A phenylalanine next to a proline, on a helical stretch of the UPF0102 protein DCW33_04365 from Pseudomonadota, sat in the middle of the site covered by this antibody Fv. The binding effects described here were computed rather than measured, and so were the structures.

Target sequence: MSQQQLVGQIGEWACVSYFVLVHHYHLIDKNYRCRAGEVDCIFSAQQTIIFTEVKTRTSGTYEHATASVDISKRKRILRTAEWFLQQYPFYGNRSTRFDVVVIMLNNLSIHWISDAFGDDTACHR

Starting Fv: VH: QVQLKESGPGLVAPSQSLSITCTVSGLSVSKYGVNWVRQPPGKGLEWLGMITVGDFEYYNSTLKSRLSISKDNSKSQIFLKMNSLQTIDDARYYCVRDPVGSSTLGYWGQGTLVTVSA VL: QAVVTQESALTTSPGETVTLTCRSSTGAVGNINEANWVQEKPDHLFTGLIGATNNRIPGVPARFSGSLIGDKAALTITGAQTEDEAIYFCALSAKRNIVFGGGTKLTVL

The predicted pose of the binder on its target:
């Protein structure tokens, strides 16, 4: 396991702990992957399915981290979410949300951007 | 008080098509998804499919080629069509509504009995 | 193809706590499966109890609760009552399907 992979796993674990313990979300899946792409974390709150991109940084600022979720990455996340919803009918009537969480290890901070991007995926519901 | 009522033909000849109407009273059908479930006599439950608020359709993969679900929001009705019925399709057919968006199988109709006979 | 397995029958007494379980042939039951619990009473009266593993449907008595226990979904009735005598079905999300268990007949003596 590379150092970069370990840093990413620490960030994802921190995100899961934060959402589950502080906000009482349910973890649906971690590192969900399909042919269309991947999503770092999937949570449910009672009415909403939340597809979460986790960025972990050891240096720099959170603004640089949020800028790294470019249009291409957003499209892959959206296609992956669409595939997920097709596979699990129980989620078909739920609203969806796409969040970005930035974990800054250099100052031990969490920056949560709720509803960071979206498109017609909610209309698919 | 939310109520669902299924209305169907009762008796269907083999190889013919089934049409069942689910009428929803008490709440707008446009707010939550509706499922179709059946129970063959003396057997367990089988999910057939669902139509969402946004008119997306999900079908039991083993039955998909024979099923069609649609809705009419102005009449608060949901429709199930099933083609090429055989005796294995004998069942009580239910519409089932999601009352809150996270409880897919929450509110059930009384069901309508469908018998396929020659 | 997923097979969902429940106890065929359980017996309890009024006031007792009873737990019904729901197992999947394809693996451990988790939040992704979003277990639903449904009650059947005579004659063909179906009522939803639990959705999304542990969300009690509005109007359902507080004695009914849902959870994950080990690799299974569970329905717990805390302080069973005689009117709880019924058949209980669980339903789990499977690939492109919703799969029901065979049902548990609960007898309250």
């Amino acid at each position: 396991m590379s150092q970069q992979q370990l840093v990413g796993q620490i960030g994802e674990w921190a995100c899961v702990s934060y959402f589950v313990l502080v906000h009482h979300y349910h973890l649906i899946d971690k590192n969900y992957r399909c042919r269309a792409g991947e999503v770092d974390c999937i949570f449910s709150a009672q009415q909403t399915i939340i597809f979460t991109e986790v960025k972990t940084r050891t240096s720099g600022t959170y603004e640089h981290a949020t800028a790294s979720v470019d249009i291409s990455k957003r499209k892959r996340i959206l296609r992956t979410a669409e595939w997920f919803l097709q596979q699990y009918p129980f989620y078909g009537n739920r609203s969806t949300r796409f969040d970005v969480v930035v974990i800054m290890l250099n100052n031990l901070s969490i920056h949560w951007i709720s509803d960071a991007f979206g498109d017609d995926t909610a209309c698919h519901r | 008080q939310v109520q669902l009522k299924e209305s169907g033909p009762g008796l269907v000849a083999p190889s013919q098509s089934l049409s069942i109407t689910c009428t929803v009273s008490g709440l707008s059908v446009s707010k939550y998804g509706v499922n179709w479930v059946r129970q063959p006599p003396g057997k367990g439950l089988e999910w057939l499919g669902m139509i969402t608020v946004g008119d997306f359709e999900y079908y039991n993969s083993t039955l998909k080629s024979r099923l069609s679900i649609s809705k009419d929001n102005s009449k608060s009705q949901i429709f199930l069509k099933m083609n090429s019925l055989q005796t294995i399709d004998d069942a009580r057919y239910y519409c089932v509504r999601d009352p809150v968006g996270s409880s897919t199988l929450g509110y059930w109709g009384q069901g309508t009995l469908v018998t396929v006979s020659a | 193809q997923a097979v969902v397995t429940q106890e065929s029958a359980l017996t309890t007494s009024p006031g007792e706590t009873v737990t019904l379980t729901c197992r999947s042939s394809t693996g451990a039951v988790g939040n992704i499966n979003e277990a639903n619990w449904v009650q059947e009473k005579p004659d063909h009266l179906f009522t939803g109890l639990i959705g999304a593993t542990n969300n009690r449907i509005p109007g359902v008595p507080a004695r009914f609760s849902g959870s994950l226990i080990g690799d299974k979904a569970a329905l717990t009735i805390t302080g069973a009552q005689t009117e709880d005598e019924a058949i209980y079905f669980c339903a789990l999300s499977a690939k492109r399907n919703i799969v029901f268990g065979g049902g548990t007949k609960l007898t309250v003596l």

Numbering is sequential along each chain and follows no antibody scheme. In the starting model, that central pair, target F90 and P89, lay among residues from both the heavy and light chains.

## Design 1: light-chain I32Y

Swapping light-chain I32 in CDR-L1 for tyrosine was predicted to diminish binding. The isoleucine had rested against target I28, F84 and Y88, with its backbone hydrogen-bonded to target Y91. Tyrosine kept those packing partners and added a hydrogen bond to target D29, but the Y91 bond disappeared, as did one from light-chain N31 to the backbone of target L27. The larger ring probably disturbed the seating of the loop. The starting Fv remained the working design.

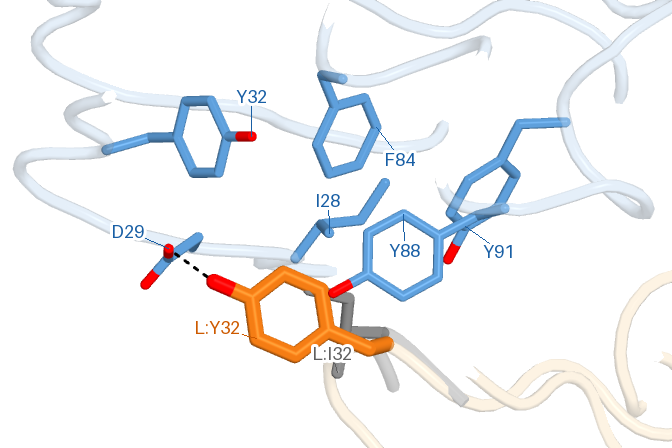
Light-chain I32Y near target I28, D29, F84, Y88 and Y91, with the old side chain gray, the new one orange and target residues blue. Only one of the repeated predictions is pictured each time, with dashes for its possible hydrogen bonds; the discussion ignores those that don't recur across predictions.

## Design 2: heavy-chain G101T

The calculation favored heavy-chain G101T, in CDR-H3. Glycine had only grazed target Q47, N93 and R94, and threonine merely brushed Q47, so direct contacts explained little. The gains appeared in the light chain, where N31 picked up a hydrogen bond to target H26 and contact with target I28, while light-chain I32 reached target Y32. Threonine restricts a backbone more than glycine does and may have adjusted how the whole Fv sat. The swap was carried forward.

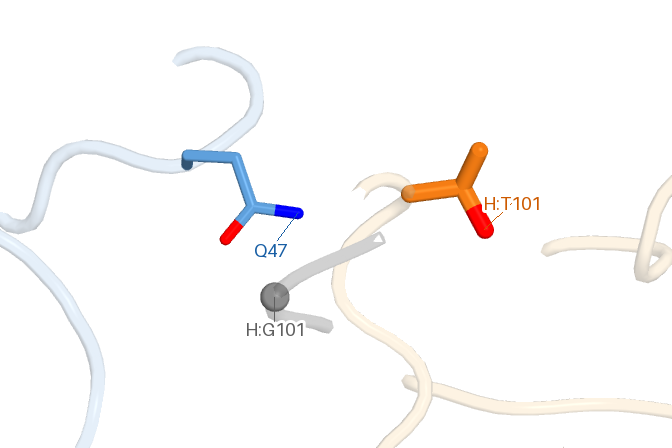
Heavy-chain G101T beside target Q47, with the old binder laid onto the new pose.

## Design 3: light-chain I32Y

Light-chain I32Y, now on top of heavy-chain G101T, was predicted to destabilize the complex substantially. Tyrosine again bonded to target D29 and gave up the backbone hydrogen bond to target Y91. This time it also forfeited the contact that isoleucine had acquired with target Y32, which might explain the steeper penalty. The working design kept isoleucine.

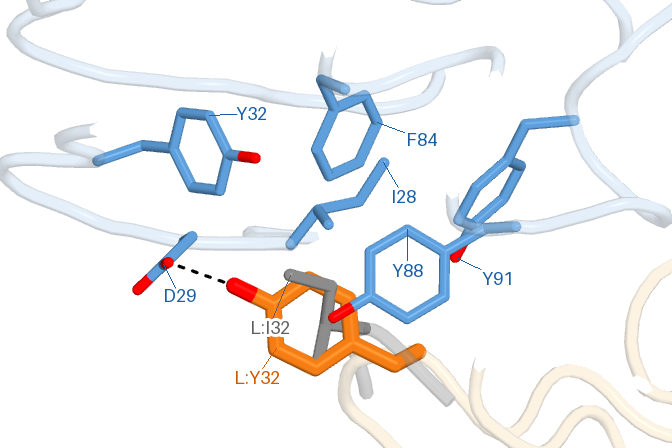
Light-chain I32Y among target I28, D29, Y32, F84, Y88 and Y91.

## Design 4: light-chain K95G

Predicted binding improved with light-chain K95G, in CDR-L3. Lysine had engaged target Q87 through a hydrogen bond between the two backbones, which needs no side chain, and glycine preserved it. The only other change was that light-chain N31 let go of target H26, so the contacts did not account for the gain. Glycine may have let the turn adopt its shape with less strain. The working design now carried this swap along with heavy-chain G101T.

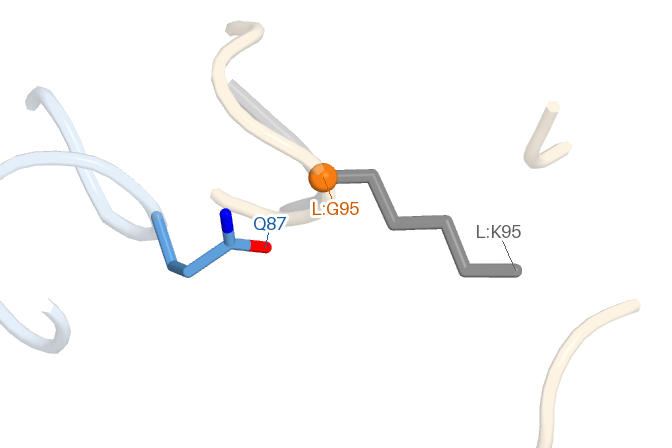
Light-chain K95G next to target Q87.

## Design 5: light-chain N97K

Light-chain N97K, further along CDR-L3, underperformed badly in silico. The asparagine had made only glancing contact with target Q87 and P89. The variant could not be placed reliably, leaving its contacts unknown. One possibility was that asparagine supported the shape of the loop, and it stayed in the working design.

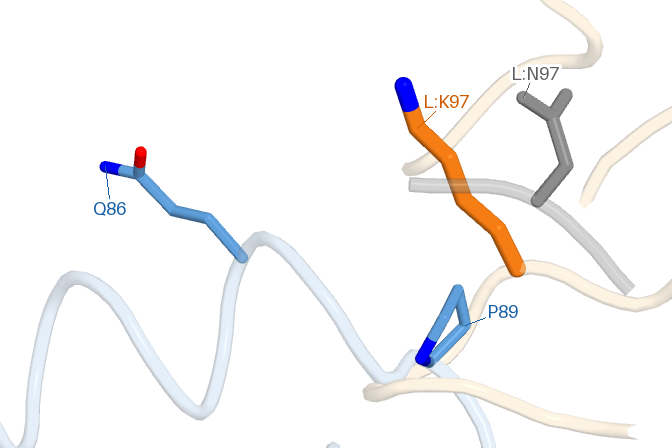
Light-chain N97K near target Q86 and P89, with the variant laid onto the earlier design's pose.

## Design 6: light-chain N31W

In CDR-L1, light-chain N31W was disfavored by the calculation. Asparagine had hydrogen-bonded to the backbone of target L27, leaned on target I28 and used its own backbone to bond with target Y91. Tryptophan traded all of this for contact with target H26. A small amide seemed better suited than a bulky ring to the exposed backbone of this strand. New heavy-chain contacts with target Q86 and N93 apparently did not compensate, and the swap was dropped.

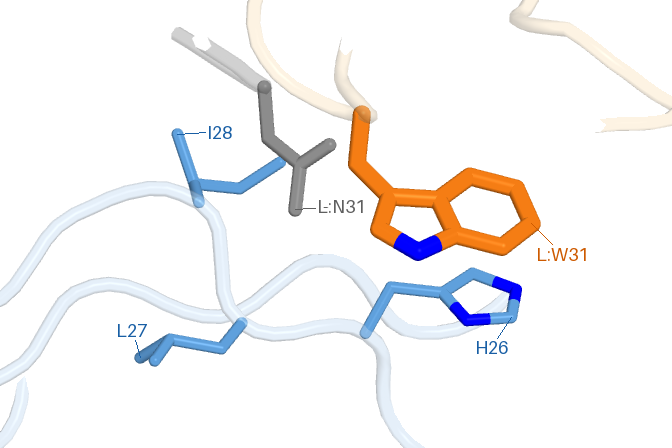
Light-chain N31W alongside target H26, L27 and I28.

## Design 7: light-chain I98L

With light-chain I98L, in CDR-L3, predicted binding was sharply reduced. Isoleucine had sat directly against target P89 and F90. No trustworthy pose emerged for the leucine variant, so any explanation was tentative. The two side chains are the same size but branch at different carbons, suggesting that shape mattered against this pair of rings. Isoleucine was retained.

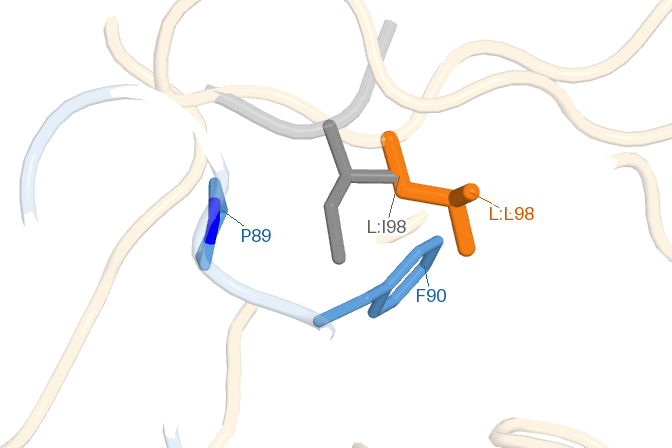
Light-chain I98L with target P89 and F90.

## Design 8: light-chain N31E

Light-chain N31E was predicted to diminish binding relative to the working design. Glutamate kept the backbone bond to target Y91 and formed a hydrogen bond with target H26. Like tryptophan, however, it lost the bond to target L27 and the packing against target I28. That shared loss suggested that reaching H26 was a poor substitute for holding the strand, and asparagine stayed.

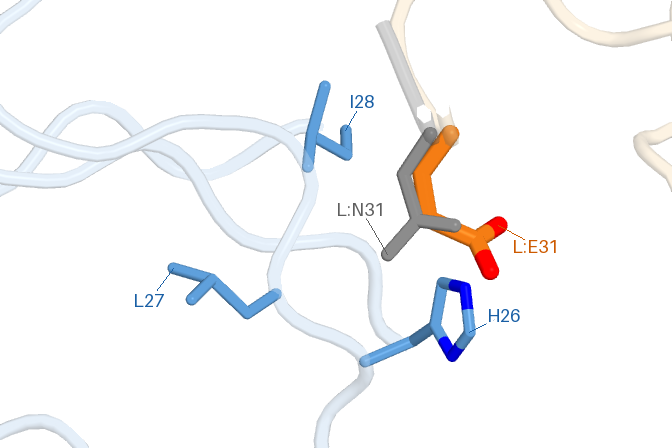
Light-chain N31E beside target H26, L27 and I28.

## Design 9: light-chain I32L

The calculation strongly disfavored light-chain I32L. Leucine still touched target I28, D29, F84 and Y88, but it lost target Y32 and the backbone hydrogen bonds to target I28 and Y91. Tyrosine had also broken the Y91 bond, so the beta-branched isoleucine probably both filled this patch and positioned the loop backbone. The working design was unchanged.

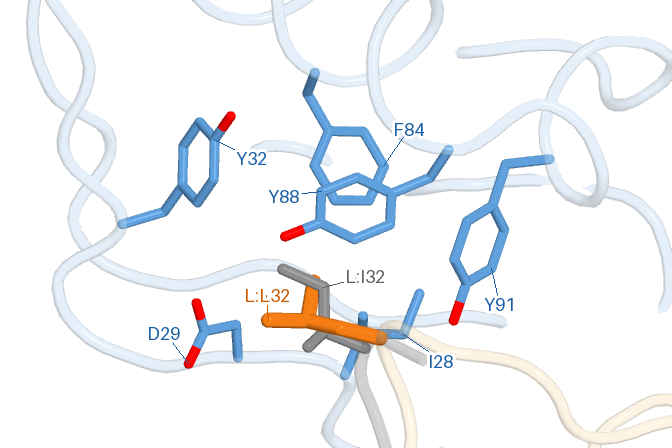
Light-chain I32L among target I28, D29, Y32, F84, Y88 and Y91.

## Design 10: heavy-chain Y58L

Heavy-chain Y58L, in CDR-H2, was predicted to destabilize the complex markedly. Tyrosine had lain against target P89 and G92 while hydrogen-bonding to target R125 and the backbone of target L85. Leucine contacted target L85, Q86 and P89, but its side chain could make neither bond. Neighboring heavy-chain contacts rearranged around target G92 and N93, evidently without making up the difference, and the swap was discarded.

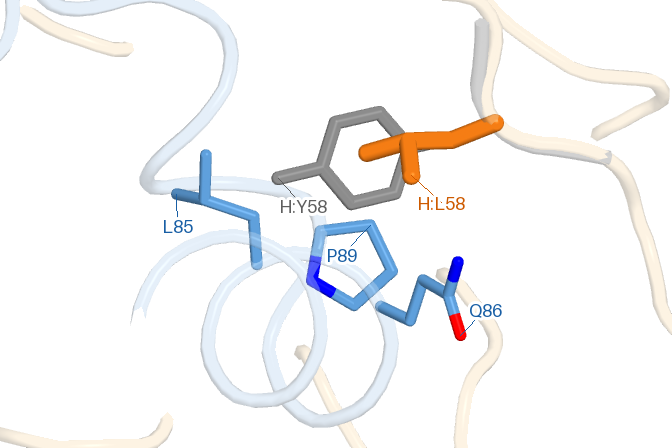
Heavy-chain Y58L near target L85, Q86 and P89, with the old binder laid onto the new pose.

## Design 11: heavy-chain Y58I

Heavy-chain Y58I underperformed the working design by a wide margin in silico. Of tyrosine's partners, isoleucine retained only target P89, and both hydrogen bonds were again missing. Together, the two aliphatic swaps suggested that this position relied on the ring's reach and its polar tip, although they did not separate those contributions. Tyrosine was kept.

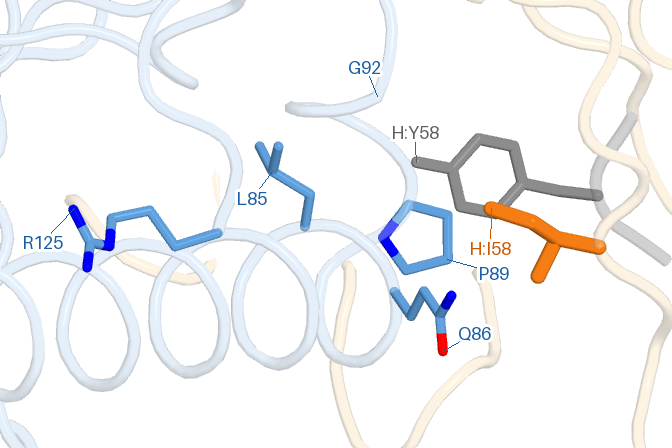
Heavy-chain Y58I with target L85, Q86, P89, G92 and R125.

## Design 12: light-chain A94L

Predicted binding was reduced by light-chain A94L, in CDR-L3. Alanine had skimmed target Q87 and Y88, and leucine only just reached Q87. The extra bulk bought no real packing, but the contacts offered no clear cause for the decline. Alanine remained in place.

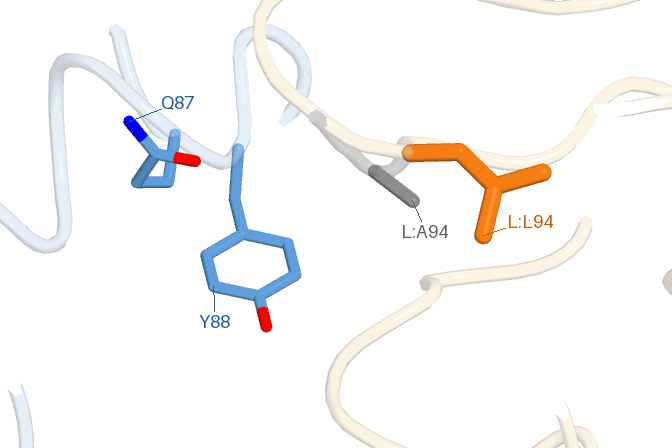
Light-chain A94L near target Q87 and Y88.

## Design 13: light-chain E34I

Light-chain E34I, in CDR-L1, was disfavored by the calculation. Isoleucine preserved glutamate's packing against target F90 and Y91 but could not replace its salt bridge with target R94. The backbone bond from light-chain I32 to target Y91 also vanished. Despite its aromatic neighbors, this position appeared to benefit from a negative charge, and glutamate stayed.

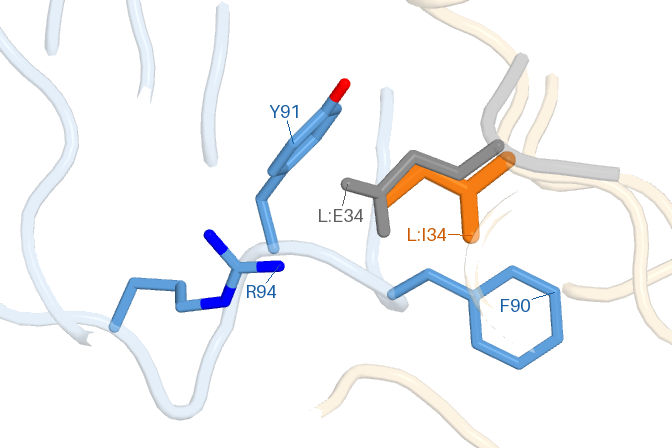
Light-chain E34I beside target F90, Y91 and R94.

## Design 14: heavy-chain T52N

Heavy-chain T52N, in CDR-H2, was predicted to diminish binding greatly. Both residues lay against target G92 and N93, but threonine hydrogen-bonded to the backbone of target R125, whereas asparagine bonded to the backbone of G92. Losing that link to the target's C-terminal end may have been the cost. The swap was not kept.

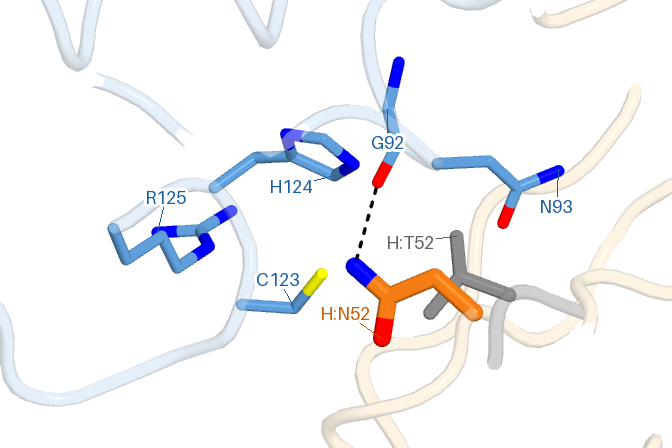
Heavy-chain T52N with target G92, N93, C123, H124 and R125.

## The resulting Fv

The best design overall was design 4, combining heavy-chain G101T with light-chain K95G. It far outperformed the starting Fv in silico, and its interface was modelled with confidence.

Final Fv: VH: QVQLKESGPGLVAPSQSLSITCTVSGLSVSKYGVNWVRQPPGKGLEWLGMITVGDFEYYNSTLKSRLSISKDNSKSQIFLKMNSLQTIDDARYYCVRDPVTSSTLGYWGQGTLVTVSA VL: QAVVTQESALTTSPGETVTLTCRSSTGAVGNINEANWVQEKPDHLFTGLIGATNNRIPGVPARFSGSLIGDKAALTITGAQTEDEAIYFCALSAGRNIVFGGGTKLTVL

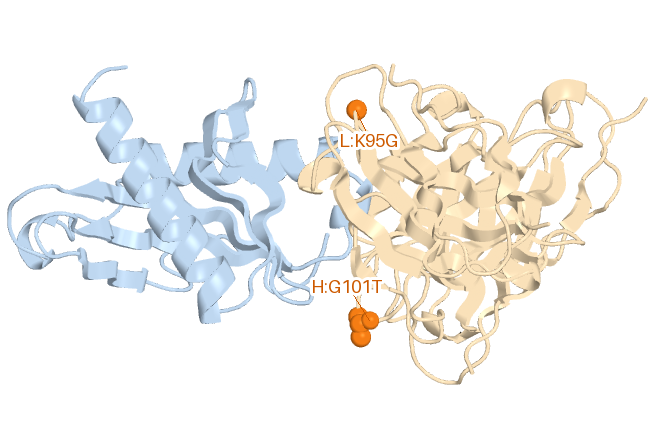
The whole final complex, with the target pale blue, the binder pale orange and the side chains that differ from the start as orange spheres.

The predictions favored a binder that fitted target P89 and F90 closely and anchored itself on either side. In the light chain, that meant isoleucine at 98 against the central pair, isoleucine at 32 against target I28, Y32, F84 and Y88, a small amide at 31 for the backbone of target L27, and an acid at 34 for target R94. In the heavy chain, it meant tyrosine at 58 bridging target L85 and R125, and threonine at 52 for the R125 backbone.

The swaps predicted to boost binding, to threonine at heavy-chain 101 and glycine at light-chain 95, came where side chains made little direct contact and plausibly acted through loop shape. The calculations argued against adding bulk at light-chain 31, 32 or 94, placing glutamate at light-chain 31 or lysine at 97, trading polar anchors for aliphatic side chains, and treating leucine as interchangeable with isoleucine.